Nanobody swaps against a bacterial Rrf2 family transcriptional regulator

The target was a bacterial Rrf2 family transcriptional regulator: MRLSSKGRYGVRAMLDVAVHEGIGPVSVKSISQREGISLNYLEQIFNQLRKAGLVKSVRGPGGGFLLSLRAREIKIMDIMKALKEAVTPVYCLDNKKKAHCKYITDCSPRLLWRELGDKIKEVLEKTSLEDLLEKSRKTSSLSQPETNTSFKFKERIK

The starting nanobody, numbered sequentially along its chain: QVQLVESGGGLVRPGGSLRLSCAASGSNVIFSYMGWYRQAPGKQRELVARILITGSPSYADSVKGRFTISRDNAKNAVYLQMNSLKPEDTAVYYCNALSQDDQGPEYWGQGTQVTVSS

Structure prediction before any mutation:
Amino acid sequence: MRLSSKGRYGVRAMLDVAVHEGIGPVSVKSISQREGISLNYLEQIFNQLRKAGLVKSVRGPGGGFLLSLRAREIKIMDIMKALKEAVTPVYCLDNKKKAHCKYITDCSPRLLWRELGDKIKEVLEKTSLEDLLEKSRKTSSLSQPETNTSFKFKERIK
Amino acid sequence: QVQLVESGGGLVRPGGSLRLSCAASGSNVIFSYMGWYRQAPGKQRELVARILITGSPSYADSVKGRFTISRDNAKNAVYLQMNSLKPEDTAVYYCNALSQDDQGPEYWGQGTQVTVSS
């Protein structure tokens, strides 16, 4: 099971807006520079996020995005739905892809995957963008004595 | 011109139920979200519930488990089922919607009174 890059980048982009919007609208260019995500890809992501009501665009040369809701009101599942990300562990749990699974009548493994899928949805539905902000602040505080680039380090290893 | 028209408010006893409705008139505007705010006398307007075009709801902590928001995209309408009403739910309830258009405006209804009292 794997979230697509769109889902991962969508969450990172929304978190970046939440961190920086206090000074004003957050430009897609600035997010691209901070997060290492291509500008074209972010523009596609932000168009979907705006259409779903998670961000508002601001006109002008210094334009950008603001959250349309408070960070505590934005669930990670909202971001996944806005980006049309499937969050099921296997194809046969995705109602849109049910016809592709030859083994849909295999009750035992399917029950396991259903339970896993339900737990994933529960976590995403209960986790807010504010929860991630709080975790990010604690992680940054704990790692201040060292340069912590855990997302950066993970990308280097890959 | 888009107008949001609320209905379904009224007087109800504690523990009772009401269903608020709000419909947009005279427009083909698509809303990225629709929702409900409320304002009690002397208090600031507060979010009650909001539902995204994706169907994802969000609720204020004070109403979770008692209120249910839903929307009908074909009718351009939003509904609030309010169960187990308390005197603290007494307020004017306002329909709210955000246009999906780039730079699109936010719309507000004129409000409907909900009173919960013996």
């Amino acid at each position: 099971m794997r979230l697509s890059s769109k889902g991962r980048y969508g969450v990172r982009a929304m978190l970046d807006v939440a961190v920086h919007e206090g000074i004003g609208p957050v430009s897609v260019k600035s997010i691209s520079q901070r997060e290492g995500i291509s500008l074209n890809y972010l523009e596609q992501i932000f168009n979907q996020l705006r259409k779903a009501g998670l961000v508002k665009s601001v006109r002008g040369p210094g334009g950008g995005f603001l959250l349309s809701l408070r960070a505590r009101e934005i669930k990670i599942m909202d971001i996944m739905k806005a980006l049309k990300e499937a969050v099921t562990p296997v194809y046969c749990l995705d109602n849109k892809k049910k016809a592709h699974c030859k083994y849909i009548t295999d009750c035992s493994p399917r029950l396991l995957w259903r339970e896993l899928g339900d737990k994933i949805k529960e976590v995403l539905e209960k986790t807010s963008l504010e929860d991630l902000l709080e975790k990010s602040r604690k992680t940054s505080s704990l790692s201040q004595p060292e340069t912590n680039t855990s997302f950066k380090f993970k990308e280097r290893i890959k | 011109q888009v107008q949001l028209v609320e209905s379904g408010g009224g007087l109800v006893r504690p523990g009772g139920s009401l269903r608020l409705s709000c419909a947009a008139s005279g427009s083909n505007v698509i809303f990225s979200y629709m929702g409900w705010y409320r304002q009690a006398p002397g208090k600031q307007r507060e979010l009650v519930a909001r539902i995204l075009i994706t169907g994802s709801p969000s609720y204020a902590d004070s109403v979770k488990g008692r209120f249910t928001i839903s929307r009908d995209n074909a009718k351009n309408a939003v509904y609030l089922q309010m169960n187990s009403l308390k005197p603290e739910d007494t307020a004017v309830y306002y329909c709210n919607a955000l246009s999906q258009d780039d730079q699109g405006p936010e719309y507000w209804g004129q409000g409907t009174q909900v009173t919960v009292s013996s």

Every structure and binding effect here came from a prediction model, so treat them as plausible estimates that were never measured.

The first design, Asp102Pro + Gln103Ser in CDR3, was predicted to bind more weakly than the start. Asp102 had formed a salt bridge with target Arg50, both residues had hydrogen-bonded to target Ser57, and Gln103 had rested against target Val58 and Arg59. The variant could not be placed reliably, so the loss of those contacts was only a likely explanation.

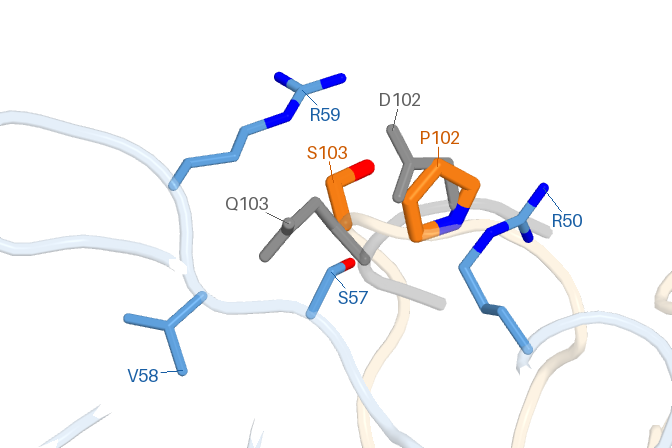
Asp102Pro + Gln103Ser near target Arg50, Ser57, Val58 and Arg59, with old side chains gray, new ones orange and target residues blue. Here and below, any dashes link polar atoms that lie close in one sampled model; a bond that most other predictions lack is treated as absent in the text.

Ser58Glu + Gln103Asp scored below the start. Ser58 in CDR2 had grazed target Glu73, so an acid there may have been repelled, while the shorter aspartate may have missed the bonds Gln103 made to target Ser57. No dependable structure emerged to check either idea.

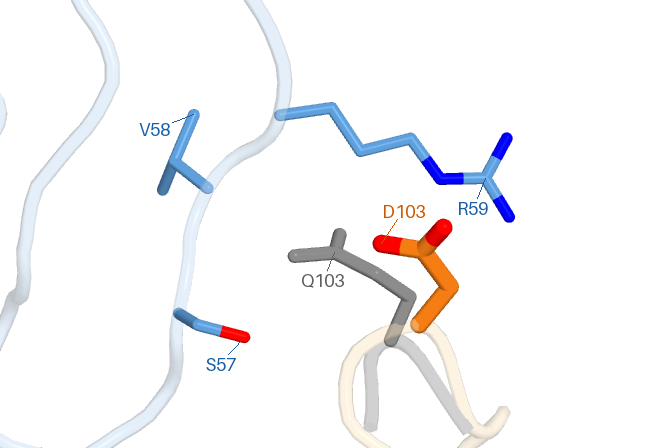
Gln103Asp laid onto the earlier pose, beside target Ser57, Val58 and Arg59.

With Thr54Trp + Ser58Asn, both in CDR2, predicted affinity fell. Thr54 had sat against target Lys81, where tryptophan may have been too bulky. The binding mode was uncertain, though, and the asparagine could have shared the blame.

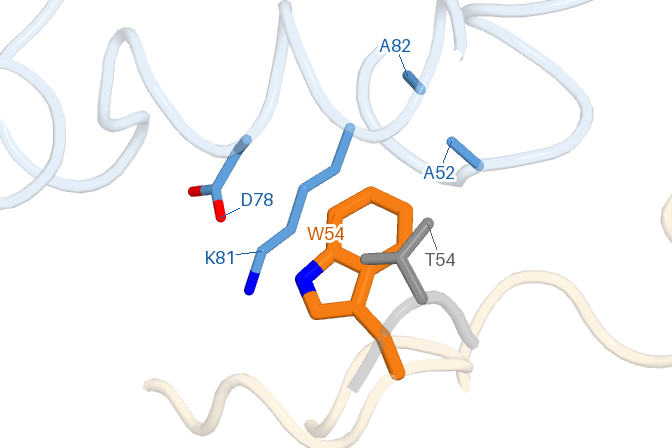
Thr54Trp among target Ala52, Asp78, Lys81 and Ala82.

Ser32Tyr + Asp101Asn was predicted to be very harmful. Ser32 in CDR1 had skimmed the target from Arg50 to Gly53, and Asp101 in CDR3 had lain at the edge of that same arginine. Crowding by the ring or loss of a useful negative charge was plausible, but the model settled on no clear complex.

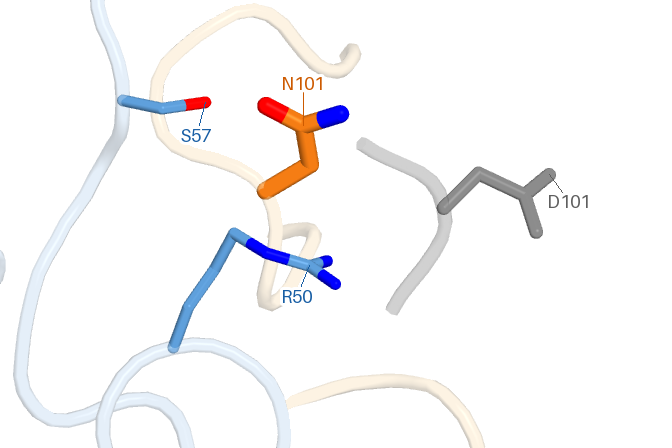
Asp101Asn overlaid on the earlier pose, with target Arg50 and Ser57.

Arg50Trp + Gln100Asp scored far below the start. The binder's Arg50, in CDR2, had leaned on target Leu69. Gln100 in CDR3 had gripped a target helix, hydrogen-bonding to its Arg50 and the backbone of its Lys51 while lying against that lysine. The swaps probably disturbed two separate footholds, although the new contacts were unresolved.

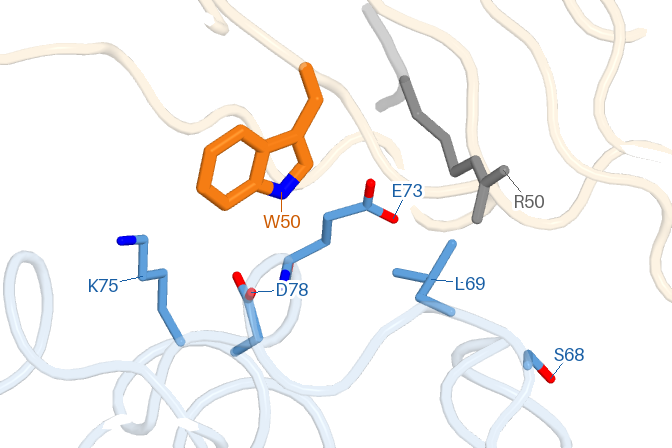
Binder Arg50Trp with target Ser68, Leu69, Glu73, Lys75 and Asp78.

With Tyr33Leu + Gly104Gln, the modelled interface improved, and this design became the current lead. Tyr33 in CDR1 had only brushed the target, whereas leucine settled against target Leu69, a natural hydrophobic pairing. Gly104 in CDR3 had made no stable contact. Glutamine lay against target Arg50 and Lys56 and hydrogen-bonded to target Val55 and Ser57, including their backbones, as suits an amide beside a strand. Binder Gln103 gave up a bond to target Ser57. Either swap, or both, could have driven the gain.

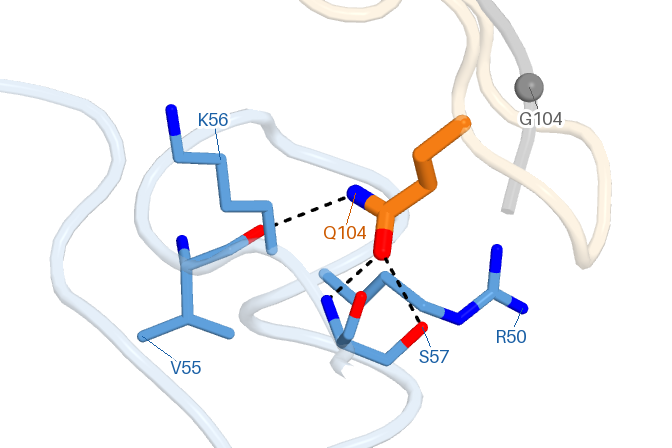
Gly104Gln beside target Arg50, Val55, Lys56 and Ser57.

Asp102Pro + Gln103Ser, now made on the current lead, left predicted affinity about level and was not kept. Position 102 lost a backbone hydrogen bond to target Ser57, and Gln104 lost contacts with target Arg50, Val55 and Lys56, but binder Glu106 gained a salt bridge to that lysine. The replaced residues were doing less here than at the start, which may explain the milder result.

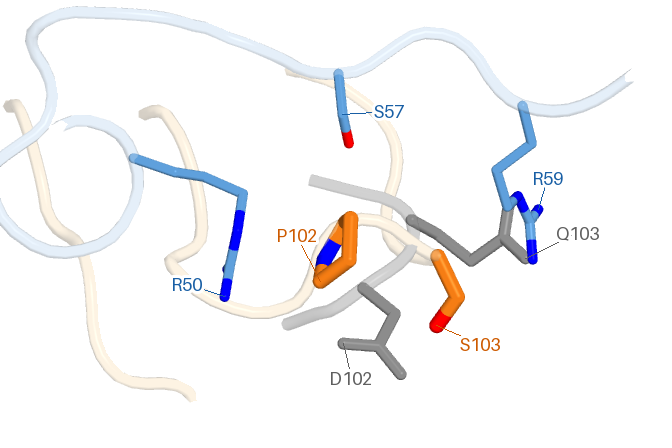
Asp102Pro + Gln103Ser with target Arg50, Ser57 and Arg59.

Ser56Tyr + Gln103Asp was predicted to bind much more weakly. Ser56 in CDR2 had lightly touched target Asp78 and Lys81, and Gln103 had only just reached target Arg59. With so little contact to lose, the new side chains were the likelier problem, perhaps a tyrosine crowding the helix, but there was no trustworthy pose to inspect.

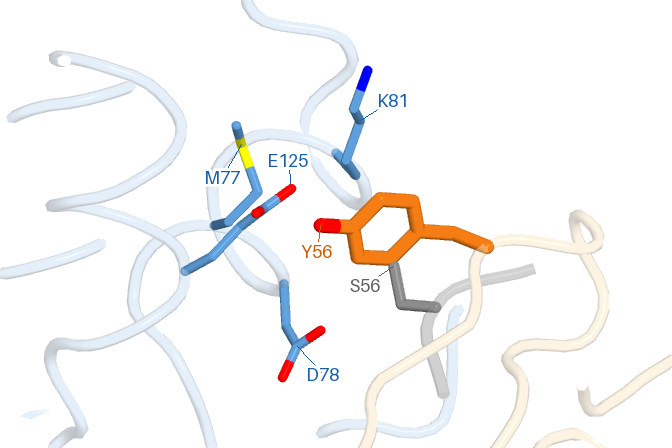
Ser56Tyr near target Met77, Asp78, Lys81 and Glu125.

The modelled interface deteriorated sharply with Leu33Pro + Asp101Tyr. Proline still met target Leu69 and added Gly53, and binder Ser32 gained a bond to the backbone of target Ala52. However, Tyr101 found no steady partner, binder Leu52 left target Gly53, and Gln104 let go of target Arg50 and Val55. Proline may have reshaped CDR1, or the charge at 101 may have mattered, since both designs that removed it fared badly.

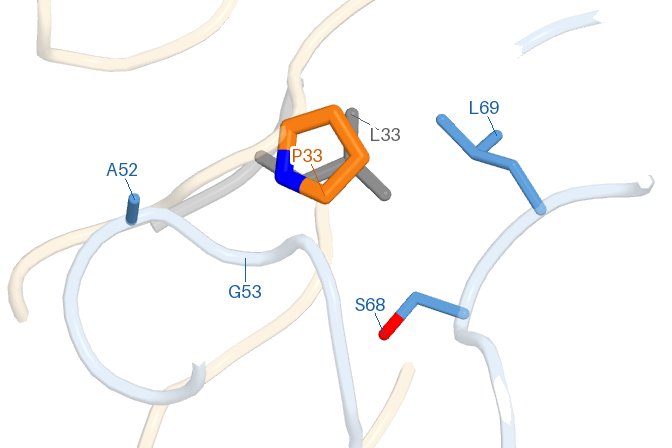
Leu33Pro with target Ala52, Gly53, Ser68 and Leu69.

Ser58Thr + Asp102Pro was predicted to be harmless but no better, so the current lead stayed. Threonine, with its extra methyl group, made fuller contact with target Glu73. Position 102 again lost its backbone bond to target Ser57, and Gln104 shed contacts with target Arg50, Val55 and Lys56. The gain and losses may have cancelled.

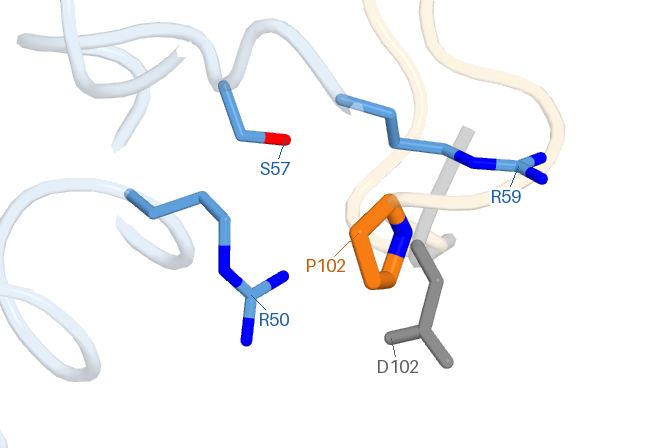
Asp102Pro near target Arg50, Ser57 and Arg59.

Pro57Ile, a single swap in CDR2, was predicted to bind more tightly and was carried forward. Neither side chain had a lasting contact with the target. Elsewhere, Glu106 gained its salt bridge to target Lys56, and binder Leu52 lost contact with target Gly53. The contacts did not clearly explain the gain, though removing proline's backbone constraint may have let the loop settle better.

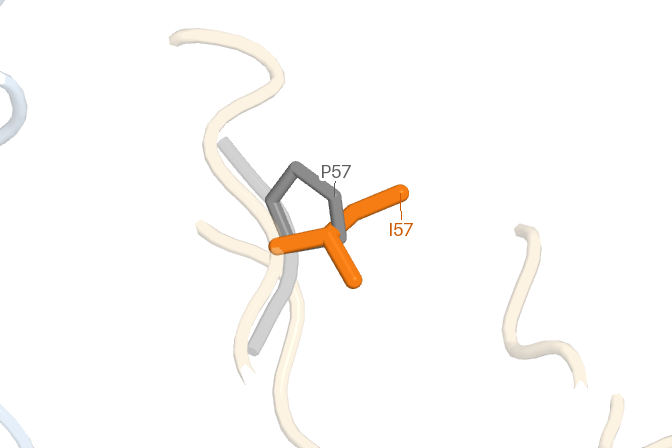
Pro57Ile, with no target residue close enough to draw.

After Leu52His, predicted affinity fell steeply. This CDR2 leucine had nestled against target Leu54 and Asp78, and the variant could not be docked with confidence. As the only swap, it carried the blame, probably because a flat, polar ring fitted poorly where a branched hydrophobic side chain had sat.

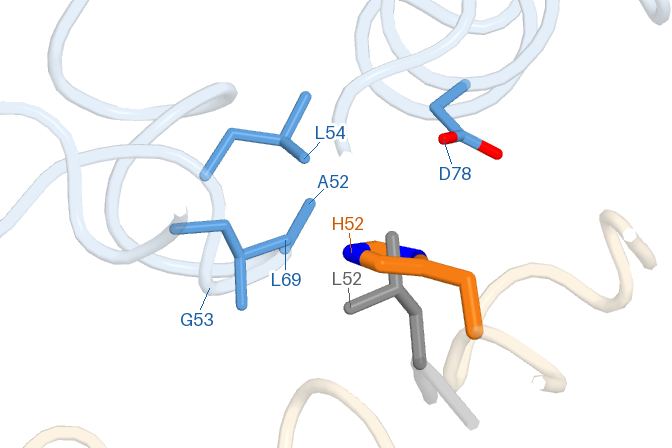
Leu52His among target Ala52, Gly53, Leu54, Leu69 and Asp78.

Leu33Phe + Asp102Pro scored below the current lead. Phe33 lay against target Gly53 instead of Leu69. Pro102 reached target Arg50, but Gln104 lost that arginine and its bond to target Val55, and binder Leu98 came off target Lys56. Since Asp102Pro had twice been tolerated, suspicion leaned toward the aromatic ring, though the swaps were not separated.

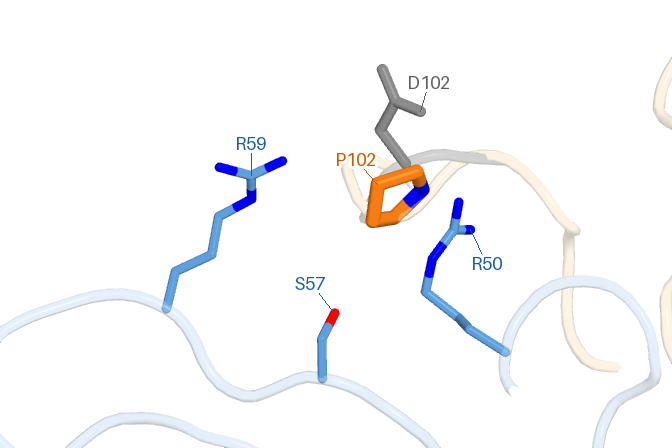
Asp102Pro alongside target Arg50, Ser57 and Arg59.

With Ser58Phe + Gln103Ser, predicted affinity rose greatly, and the design took over as the current lead. Ser58 had just skimmed target Lys75, while phenylalanine lay against both Glu73 and Lys75, presumably using the hydrocarbon stretches of those charged side chains. Ser103 stayed as marginal to target Arg59 as glutamine had been. Next door, Asp102 gained close contact and a salt bridge with target Arg50, plus a hydrogen bond to target Ser57, while Gln104 released target Arg50, Val55 and Lys56. The ring, the shift in CDR3 contacts or both could have been responsible.

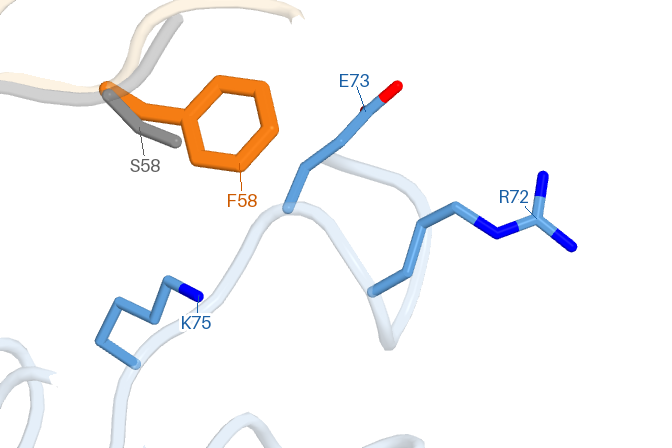
Ser58Phe beside target Arg72, Glu73 and Lys75.

Leu33Pro on its own was predicted to be harmful. Proline kept target Gly53 but lost Leu69, and binder Ile53, Ser56 and Leu98 lost their respective contacts with target Ala52, Asp78 and Lys56. Binder Lys64 also came near the like-charged target Lys75. New contacts from binder Ser32 and Gln104 apparently did not compensate, and the spread of changes suggested that the nanobody sat differently.

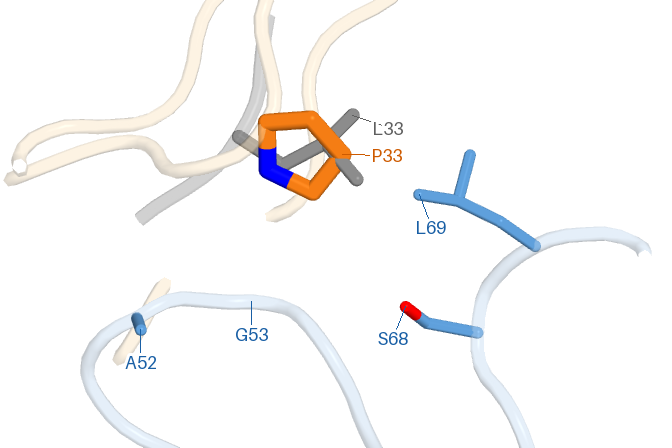
Leu33Pro near target Ala52, Gly53, Ser68 and Leu69.

Ile53Glu made the modelled interface deteriorate badly. The CDR2 isoleucine had covered target Ala52, whereas glutamate held no stable contact. Binder Leu98 again left target Lys56, and binder Lys64 approached target Lys75. Alanine offers a carboxylate nothing to pair with, so this spot probably needed a nonpolar partner.

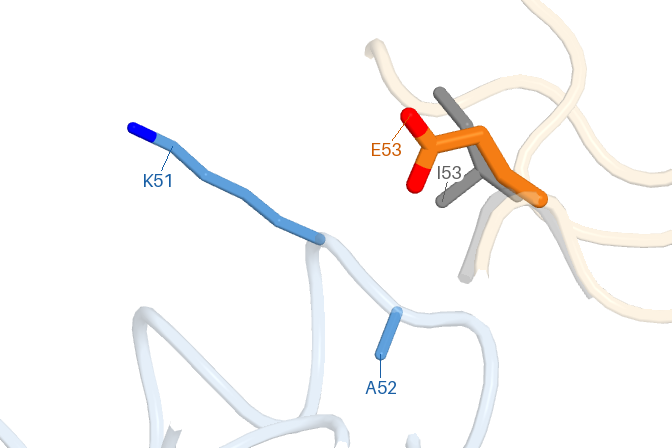
Ile53Glu with target Lys51 and Ala52.

The best design overall carried Tyr33Leu + Pro57Ile + Ser58Phe + Gln103Ser + Gly104Gln. It had a confidently modelled interface and was predicted to bind far more tightly than the start.

Its sequence was: QVQLVESGGGLVRPGGSLRLSCAASGSNVIFSLMGWYRQAPGKQRELVARILITGSIFYADSVKGRFTISRDNAKNAVYLQMNSLKPEDTAVYYCNALSQDDSQPEYWGQGTQVTVSS

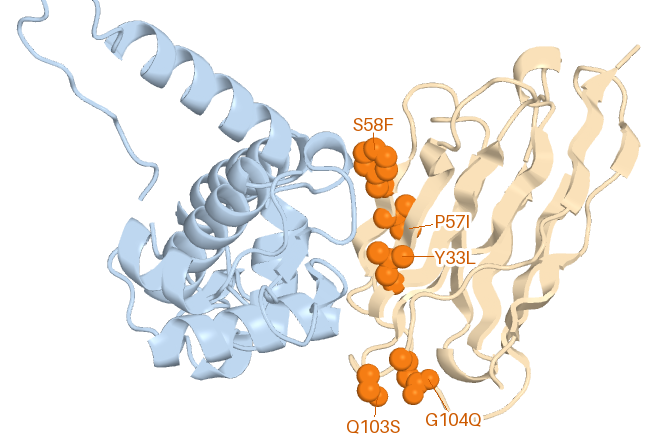
The whole final complex, with the target pale blue, the binder pale orange and side chains that differ from the start as orange spheres.

Taken together, the predictions favored a hydrophobic patch on CDR1 and CDR2: Leu33 on target Gly53 and Leu69, Leu52 on target Leu54 and Asp78, Ile53 on target Ala52, and Phe58 across target Glu73 and Lys75. Single swaps supported the aliphatic residues at 33, 52 and 53, and isoleucine over proline at 57, outside the contact surface. The case for an aromatic at 58 rested on a paired swap.

Around that patch, the predictions favored complementary polar groups. Binder Arg50 and Ser56 both engaged target Asp78. In CDR3, Gln100 hydrogen-bonded to target Arg50 and Lys51, Asp102 formed salt bridges with target Arg50 and Arg59, and Glu106 paired with target Lys56, which Leu98 also touched. Small Ser103 and polar Gln104 each arrived in an improved design, but neither was a main contact in the end, and the acid at 102 was dispensable in some backgrounds.

The clearest things to avoid were histidine at binder position 52, glutamate at 53 and proline at 33. Less certainly, because they came in paired swaps, the predictions also disfavored large aromatics at 32, 33, 50, 54 and 56, aspartate at 100 or 103, and the loss of Asp101.